# Antibody variants against Cryptococcus neoformans ATG12

On the ubiquitin-like protein ATG12, the starting antibody Fv covered a helix, a neighbouring strand and part of the N-terminal loop. All structures, and all gains, losses and ties in binding, were computed rather than measured.

Target: MATTTPPLDRLSPAQAQPAVVVRFKSIGSAPIMKNNVFKATAGHKFQAVIMFLRQQLGMKKEDSLFTYINAAFAPAPDDTVGSLYKSFGTEGHLIVNYSNTQAWG

Starting design: VH: EVTLKESGPALVKPTQTLTLTCTFSGFSADDIEFQVGWIRQPPGKALEWLANILANDNKYYNPSLKNRLTISKDTSKNQVVLTMTNMDPVDTATYYCARFTKLGIDVWGQGTMVTVSS VL: DIQMTQSPSSLSASVGDRVTITCLASEDISNYLAWYQQKPGKAPKLLIYAADTLQSGVPSRFSGSGSGTDYTLTISSLQPEDFATYYCQQNDDNSRTFGGGTKVEIK

Predicted starting complex, target first:
């Protein structure tokens, strides 16, 4: 049986939406964010984090952005923030590294 | 439950500055998807977008009005504030605050009527 | 600044009629188009987003279509509660421009 997550492009007022604290960390030459701690809705896709970063950094459509957790894991856009926090969260935070270049050899 | 409520004066004299406050609940101003903005509607006329503010404090203004508008937020109070300078009778309208997503407006405030007259 | 041209500005129709409303964008908005319904004295209500996706709770007689610069809202069989003003809005850029509105009146 295929279980579909309800489409939550827009949150309904009736749905609970716990928040995950996300800390952003720049890697290499990527710009440092002055305010780098935010909240993200646990039930939402990691795509929301990617879009936020691109907007925060002033990125054009063609610009490359790489995101990863714990130095090596690259989250998929369809992963939920809550599942990533459950798997990788530490001390109340999900730490998201971001870079303009893929640094892994 | 997500709500937004506008507050401010019902009557403003020409040349005065209008200040409107949007008090929201059910979502957080430091959420990465936070976007609240203002729309107005003169009586019997079309909706007009005014300004938006995002979690990262990025602000966007209607280009035809940007010299008169200022938007800000107070995260601790769950408030977004719009200031519009040099009010004129043509600015008489219902002013709405609303929650924006990437795809549109999913929650509207009830609106507040502002009349500008001498 | 993306301009939205909505037509017609008003129309008269009878219950059961098929109604179409169009919006033309001044540039390609990549299906970032929303439709709203507004009844007198009330805030607008979201009907359709992403050009063709119905908001939860919206009757299936409403549909959206189009791409690029040309978008259409269709009400397949007009009901008494559908007499209202309808607005399109682009969400492709940060200026969130509305169309001029279409008032749908009872004939």
């Amino acid at each position: 049986m295929a279980t579909t997550t309800p489409p939550l492009d827009r949150l309904s007022p009736a749905q609970a939406q716990p928040a995950v604290v996300v800390r952003f960390k720049s890697i290499g030459s990527a710009p440092i964010m002055k305010n780098n701690v935010f909240k993200a809705t646990a039930g939402h896709k990691f795509q929301a984090v990617i879009m936020f970063l691109r907007q925060q950094l002033g990125m054009k459509k063609e610009d490359s952005l790489f995101t990863y957790i714990n130095a090596a894991f690259a989250p998929a856009p369809d992963d939920t923030v809550g599942s990533l926090y459950k798997s990788f969260g530490t001390e109340g935070h999900l730490i998201v590294n971001y870079s303009n270049t893929q640094a892994w050899g | 439950e997500v709500t937004l409520k506008e507050s401010g004066p019902a009557l403003v004299k020409p040349t005065q500055t209008l200040t409107l406050t949007c008090t929201f609940s059910g979502f957080s101003a430091d959420d990465i998807e936070f976007q609240v903005g203002w729309i107005r509607q003169p009586p019997g006329k079309a909706l007009e977008w005014l300004a938006n503010i995002l979690a990262n404090d990025n602000k966007y203004y209607n280009p035809s009005l940007k010299n008169r508008l200022t938007i800000s937020k107070d995260t601790s109070k769950n408030q977004v504030v719009l200031t519009m300078t040099n009010m004129d009778p043509v600015d008489t309208a219902t002013y709405y605050c609303a929650r924006f997503t990437k795809l549109g407006i999913d929650v509207w405030g009830q609106g507040t009527m502002v009349t500008v007259s001498s | 600044d993306i301009q939205m041209t909505q037509s017609p500005s008003s129309l008269s129709a009878s219950v059961g009629d098929r109604v179409t409303i169009t919006c033309l964008a001044s540039e390609d908005i990549s299906n970032y188009l929303a439709w709203y319904q507004q009844k007198p004295g009330k805030a607008p209500k979201l009907l359709i987003y992403a050009a063709d996706t119905l908001q939860s709770g919206v009757p299936s007689r409403f549909s959206g279509s189009g791409s690029g610069t040309d978008y259409t809202l269709t009400i397949s069989s007009l009901q008494p509660e559908d007499f209202a003003t309808y607005y399109c809005q682009q969400n492709d850029d940060n200026s969130r421009t509305f169309g001029g509105g279409t008032k749908v009146e009872i004939k």

HC and LC mark the binder's heavy and light chains, each numbered sequentially. Residues without a chain label belong to ATG12.

## Variant 1

HC Gly26 went to Asn, HC Arg99 to Tyr and HC Lys102 to Trp. Only the lysine had reached the target, grazing Met51. Predicted binding was looser than for the starting design, which remained the running best. The tryptophan lay against Arg23, Asn36 and His93 in a different pose, so its bulk may have suited the original site poorly.

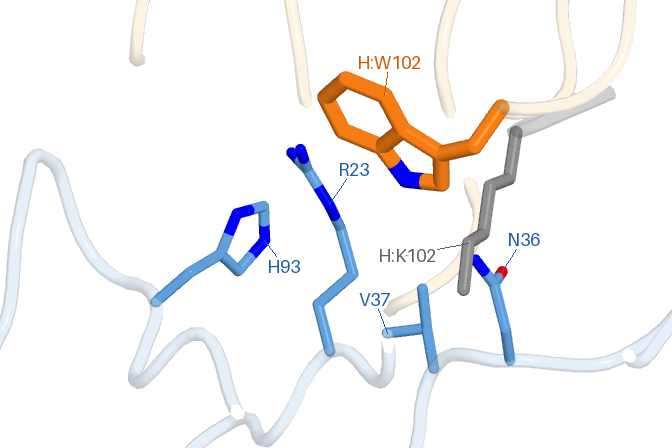
HC Lys102 to Trp near Arg23, Asn36 and His93, with the old binder overlaid on the new pose (old side chain gray, new orange, target blue). Each close-up shows one of several predicted models, with close polar atoms joined by dashes; the description keeps to bonds found in a majority of the models.

## Variant 2

This variant combined HC Ile32 to Leu, HC Glu33 to Phe, HC Asn56 to Glu and HC Lys102 to Trp. The isoleucine had nestled among Phe38, Ala40, Ala48, Val49 and Phe52. The glutamate had hydrogen-bonded to His44 and the asparagine to Gln56, while the lysine grazed Met51.

Introduced into the running best, the mutations produced a large predicted loss in binding. No reliable pose emerged, possibly because hydrophobic packing and nearby hydrogen bonds were disturbed together.

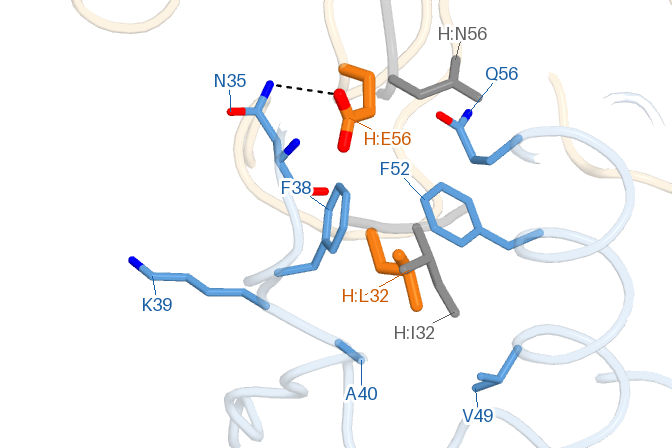
HC Ile32 to Leu and HC Asn56 to Glu, with Phe38, Val49, Phe52 and Gln56.

## Variant 3

The mutations were HC Ser28 to Trp, HC Leu54 to Asp, HC Ala55 to Tyr and HC Leu103 to Tyr. HC Leu54 had rested on Gln55 and HC Ala55 on Phe38; the others made only glancing contact. With the running best as the baseline, computed affinity fell sharply. The binder could not be placed reliably, and three new aromatic side chains may have been hard to accommodate.

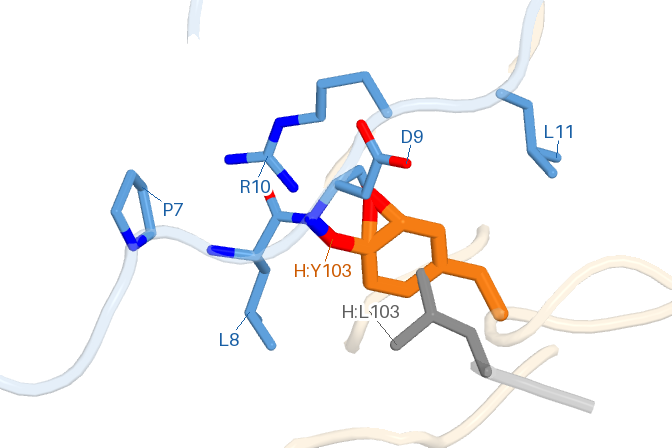
HC Leu103 to Tyr, with the target loop from Pro7 to Leu11.

## Variant 4

HC Asp31 to Leu replaced a hydrogen-bond partner of Thr41, and HC Leu54 to Gly removed a side chain resting on Gln55. The pair appeared to improve modelled binding slightly and became the running best. The new leucine packed against Lys39 and Ala40, while the glycine made no lasting contact. New hydrogen bonds from HC Glu33 to Thr41 and HC Asn58 to Gln56 may have contributed.

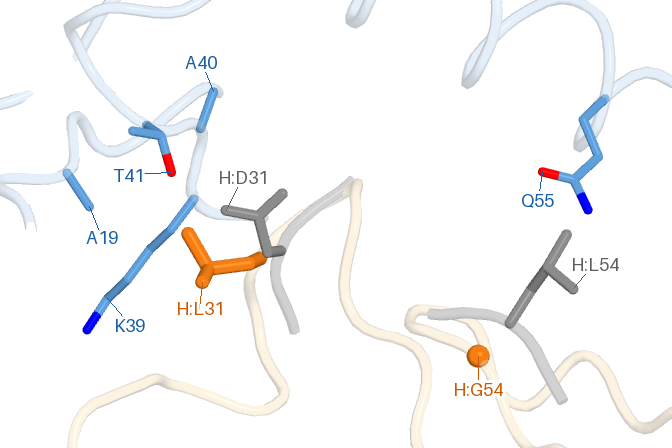
HC Asp31 to Leu and HC Leu54 to Gly, with Lys39, Ala40, Thr41 and Gln55.

## Variant 5

HC Asp30 went to Glu, HC Asn56 to Val and HC Leu103 to Tyr. The aspartate had contacted Lys39, the asparagine Phe38 and Gln56, and the leucine Leu8 and Leu11. The variant was predicted to bind more loosely than the running best.

The glutamate formed a salt bridge with Lys39 and the valine reached Phe52, but the tyrosine found no stable partner. Lost loop packing and lost hydrogen bonds to Gln55 and Gln56 probably outweighed the gains.

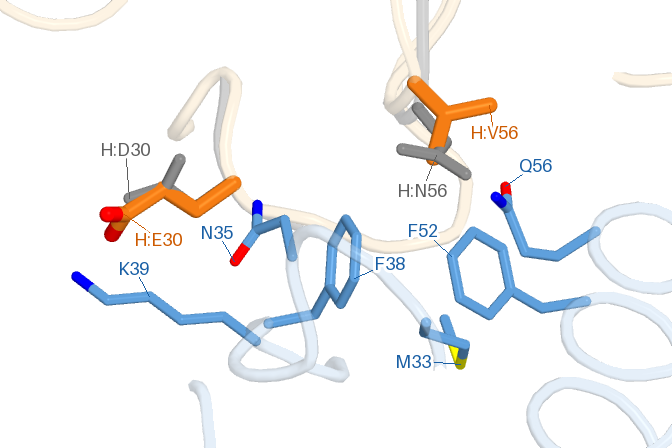
HC Asn56 to Val and HC Asp30 to Glu, with Phe38, Lys39, Phe52 and Gln56.

## Variant 6

HC Leu31 to Asp and HC Ile32 to Pro altered residues lying along Lys39 and Ala40, while LC Thr53 to Ser altered one brushing Arg10. In the running best, they produced a large loss in predicted binding and left the pose uncertain. Proline lacks an amide hydrogen and restricts the backbone, so it may have disrupted both the isoleucine's backbone bond to Lys39 and its hydrophobic packing.

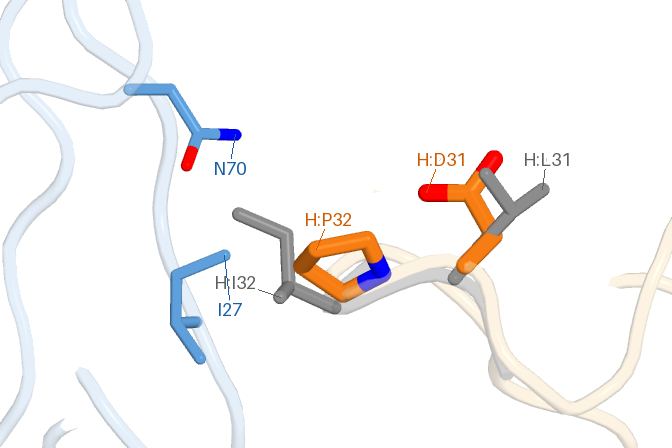
HC Ile32 to Pro and HC Leu31 to Asp, with Ile27 and Asn70, the old binder overlaid on the new pose.

## Variant 7

This variant made HC Leu31 to Asp, HC Asp106 to Tyr and LC Ser30 to Asp. The leucine had lain against Lys39 and Ala40, the aspartate had skimmed Ser12, and the serine had no regular partner. Against the running best, expected affinity rose slightly, and all three were carried forward.

HC Asp31 regained its bond to Thr41, the tyrosine covered Leu11, Pro13 and Ala14, and LC Asp30 formed a salt bridge with Lys61. Any of these could have helped.

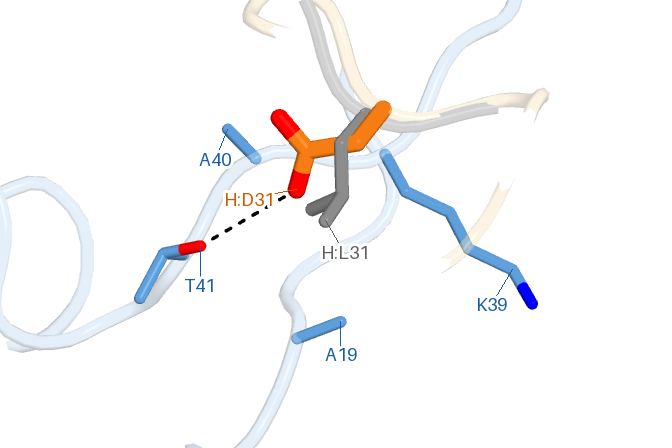
HC Leu31 to Asp, with Lys39, Ala40 and Thr41.

## Variant 8

The mutations were HC Asp30 to Asn, HC Asn56 to Gly, HC Lys102 to Phe and HC Leu103 to Ser. The aspartate had contacted Lys39, and the asparagine Asn35, Phe38 and Gln56. The lysine had leaned on Met51, and the leucine on Asp9 and Leu11. The set appeared to improve computed binding and became the running best.

The phenylalanine spread over Ala48, Met51, Phe52 and Gln55. Exchanging a charge for a ring on this largely nonpolar helix face plausibly helped, though that mutation was not isolated. HC Asn30 kept the backbone bond to Lys39, HC Gly56 bonded to Gln56 through its backbone, and HC Ser103 met Pro7.

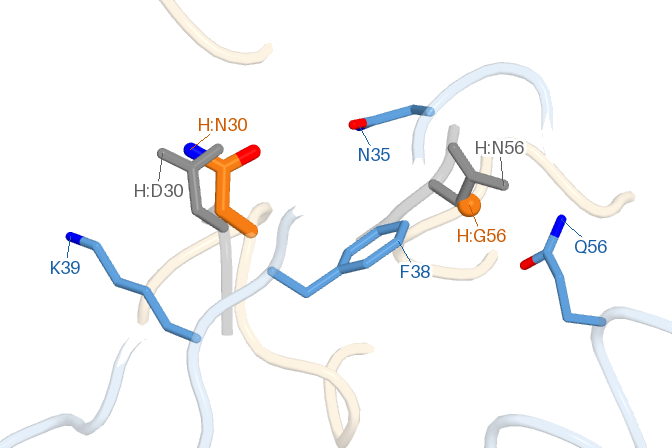
HC Asn56 to Gly and HC Asp30 to Asn, with Asn35, Phe38, Lys39 and Gln56.

## Variant 9

HC Asn30 went to Ser, HC Phe102 to Ile, HC Tyr106 to Glu and LC Asn94 to Ser. These had engaged Lys39, the helix face, Pro13 and Gln55, respectively. Predicted binding was far looser than for the running best. Without a dependable pose the cause remained unclear, although removing two packed rings may have been costly.

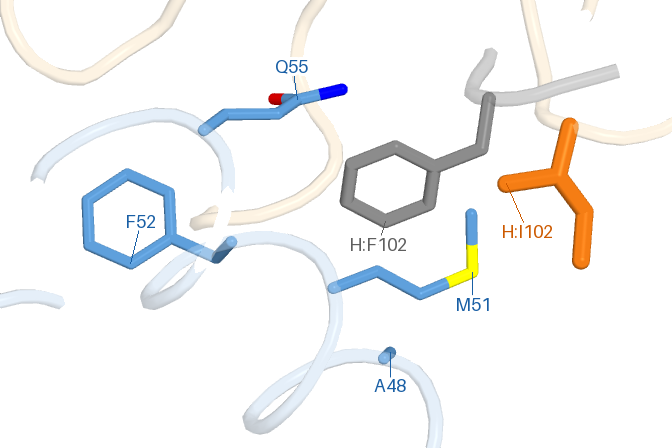
HC Phe102 to Ile, with Ala48, Met51, Phe52 and Gln55.

## Variant 10

This variant combined HC Asn30 to Asp, HC Ile32 to Val, HC Ser103 to Leu and HC Tyr106 to His. Their respective partners had been Lys39, the hydrophobic patch around Phe38, Pro7 and Pro13. Introduced into the running best, they produced a loss in modelled binding.

The pose shifted, and the aspartate paired with Lys39 and the histidine with Asp9 and Arg10. However, the shorter valine missed Ala48 and Val49, the leucine had no lasting contact, and HC Phe102 left Phe52. The added polar contacts apparently could not replace that packing.

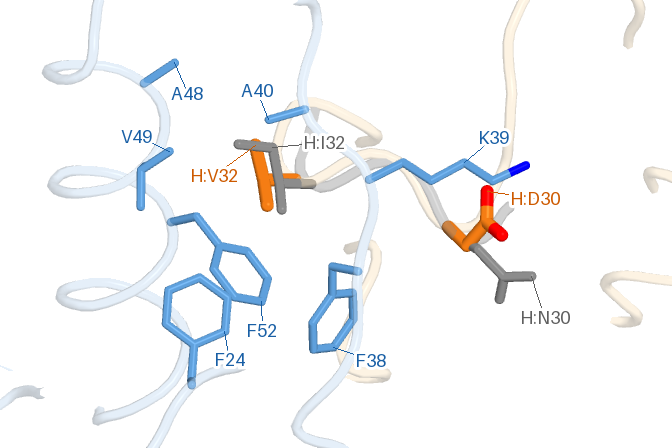
HC Ile32 to Val and HC Asn30 to Asp, with Phe38, Lys39, Ala48, Val49 and Phe52.

## Variant 11

HC Asn30 to Ser and HC Phe102 to Pro changed a backbone partner of Lys39 and the ring on the helix. Relative to the running best, predicted affinity dropped slightly. The serine kept the backbone bond, but the proline touched only Met51. In the shifted pose, new contacts with Leu8 and Asp9 may have softened the loss.

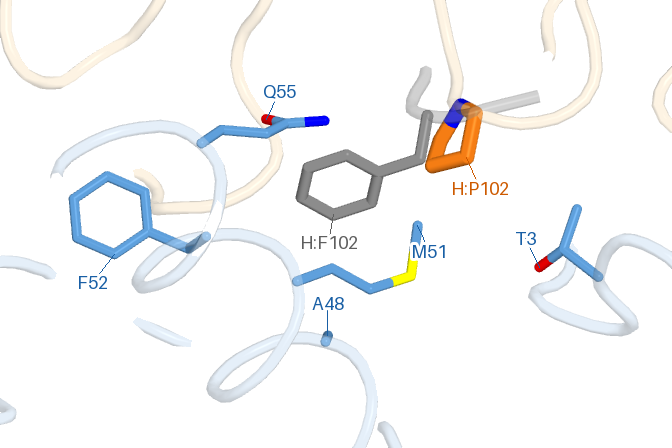
HC Phe102 to Pro, with Ala48, Met51, Phe52 and Gln55.

## Variant 12

HC Asn30, backbone-bonded to Lys39, went to Gln, and HC Thr101, which had no stable contact, went to Tyr. The pair appeared to have essentially no effect on computed binding, so the running best stood. The backbone bond persisted and the tyrosine reached Arg10, perhaps offsetting lost hydrogen bonds to Gln55 and Gln56.

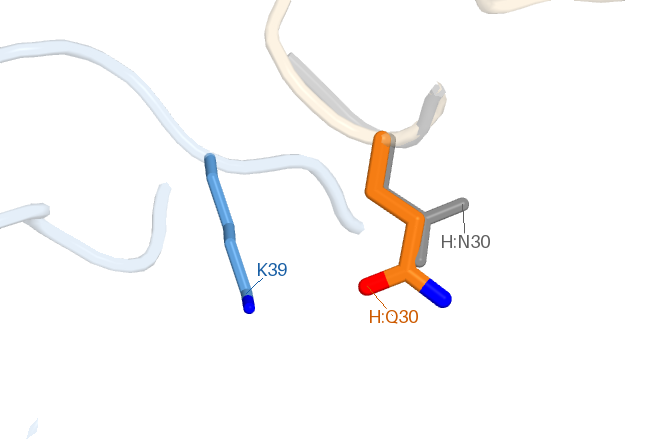
HC Asn30 to Gln, with Lys39.

## Variant 13

HC Asp31 to Leu was paired with LC Gln55 to Glu. The aspartate had only skimmed Lys39, Ala40 and Thr41, and the glutamine Arg10. The variant was expected to bind more loosely than the running best. The leucine packed against Lys39 and Ala40, and the new glutamate grazed Leu11. Neighbouring HC Glu33 lost its His44 hydrogen bond and Ala48 contact, a possible cause.

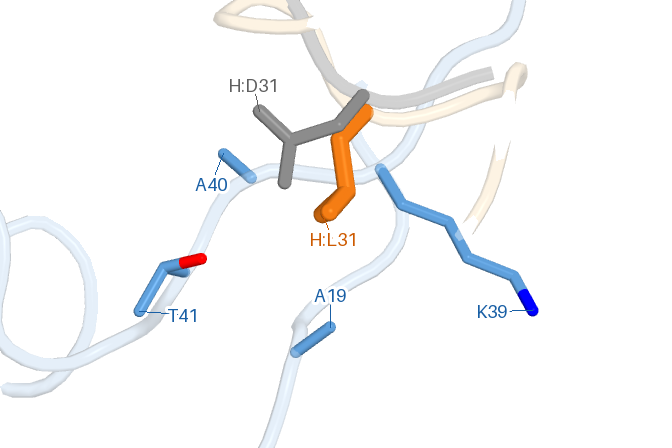
HC Asp31 to Leu, with Ala19, Lys39, Ala40 and Thr41.

## Variant 14

HC Asp31 to Leu came with LC Asp30 to Ser, LC Tyr32 to Asp and LC Arg96 to Thr. The tyrosine had covered Thr5, Pro6, Pro7 and Met51; the others touched only lightly. Placed in the running best, the mutations produced a predicted loss in binding. The pose shifted and the leucine met Lys39, but none of the new LC residues held a contact. Losing the ring between loop and helix probably contributed.

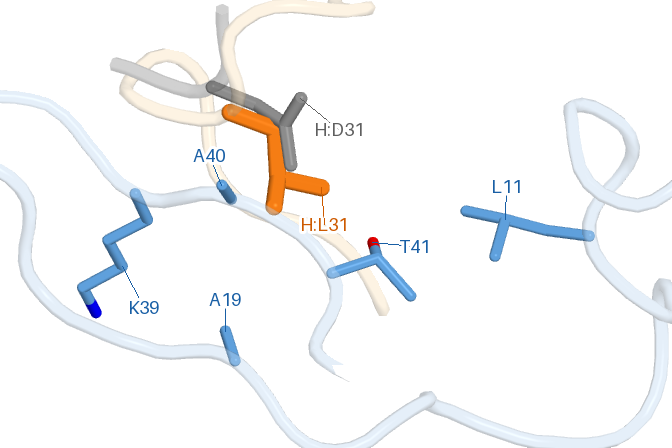
HC Asp31 to Leu, with Leu11, Lys39, Ala40 and Thr41.

## Variant 15

HC Tyr60 and LC Arg96 both went to His. The tyrosine had hydrogen-bonded to the backbone of Gln55, a residue the arginine only brushed. Modelled affinity stayed near the baseline of the running best, which was retained. Neither histidine made a firm contact, but new HC packing against Leu8 and Leu11 may have compensated.

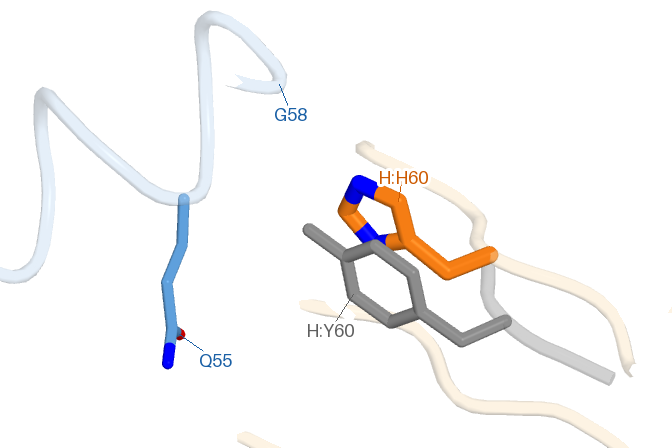
HC Tyr60 to His, with Gln55 and Gly58.

## Final design

Variant 8 was the overall best, predicted to bind far better than the start, with moderate confidence in its interface. It differed from the start at HC Asn30, HC Gly54, HC Gly56, HC Phe102, HC Ser103, HC Tyr106 and LC Asp30.

Final sequence: VH: EVTLKESGPALVKPTQTLTLTCTFSGFSANDIEFQVGWIRQPPGKALEWLANIGAGDNKYYNPSLKNRLTISKDTSKNQVVLTMTNMDPVDTATYYCARFTFSGIYVWGQGTMVTVSS VL: DIQMTQSPSSLSASVGDRVTITCLASEDIDNYLAWYQQKPGKAPKLLIYAADTLQSGVPSRFSGSGSGTDYTLTISSLQPEDFATYYCQQNDDNSRTFGGGTKVEIK

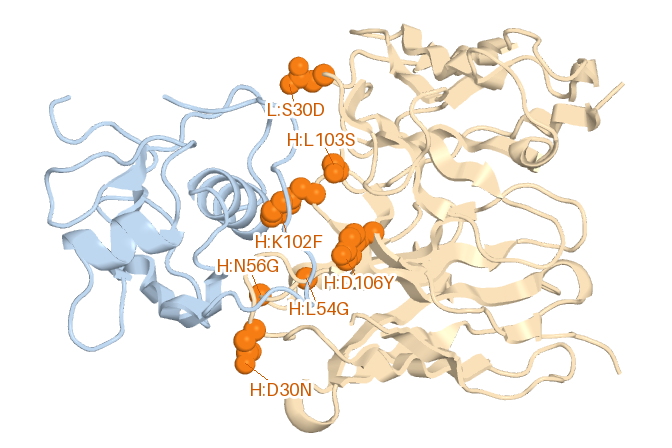
The final complex, with the target pale blue, the binder pale orange and changed side chains as orange spheres.

## What ATG12 wanted from a binder

Mutations always came in groups, so preferences at single positions were inferred. The predictions favored a hydrophobic centre, with Ile at HC 32 between strand and helix and Phe at HC 102 on the helix face. Tyrosines at HC 106 and LC 32 suited the prolines of the N-terminal loop.

Around that centre, they favored polar partners for His44 (HC Glu33), Gln55 (HC Gln35 and LC Asn94), Gln56 (the HC Gly56 backbone) and Lys61 (LC Asp92). HC 30 bonded to Lys39 through its backbone and did so with varied side chains.

The predictions argued against replacing HC Ile32, putting Trp at HC 102 or Tyr at HC 103, exchanging the loop-binding tyrosines for acids, and giving up packing for an extra salt bridge.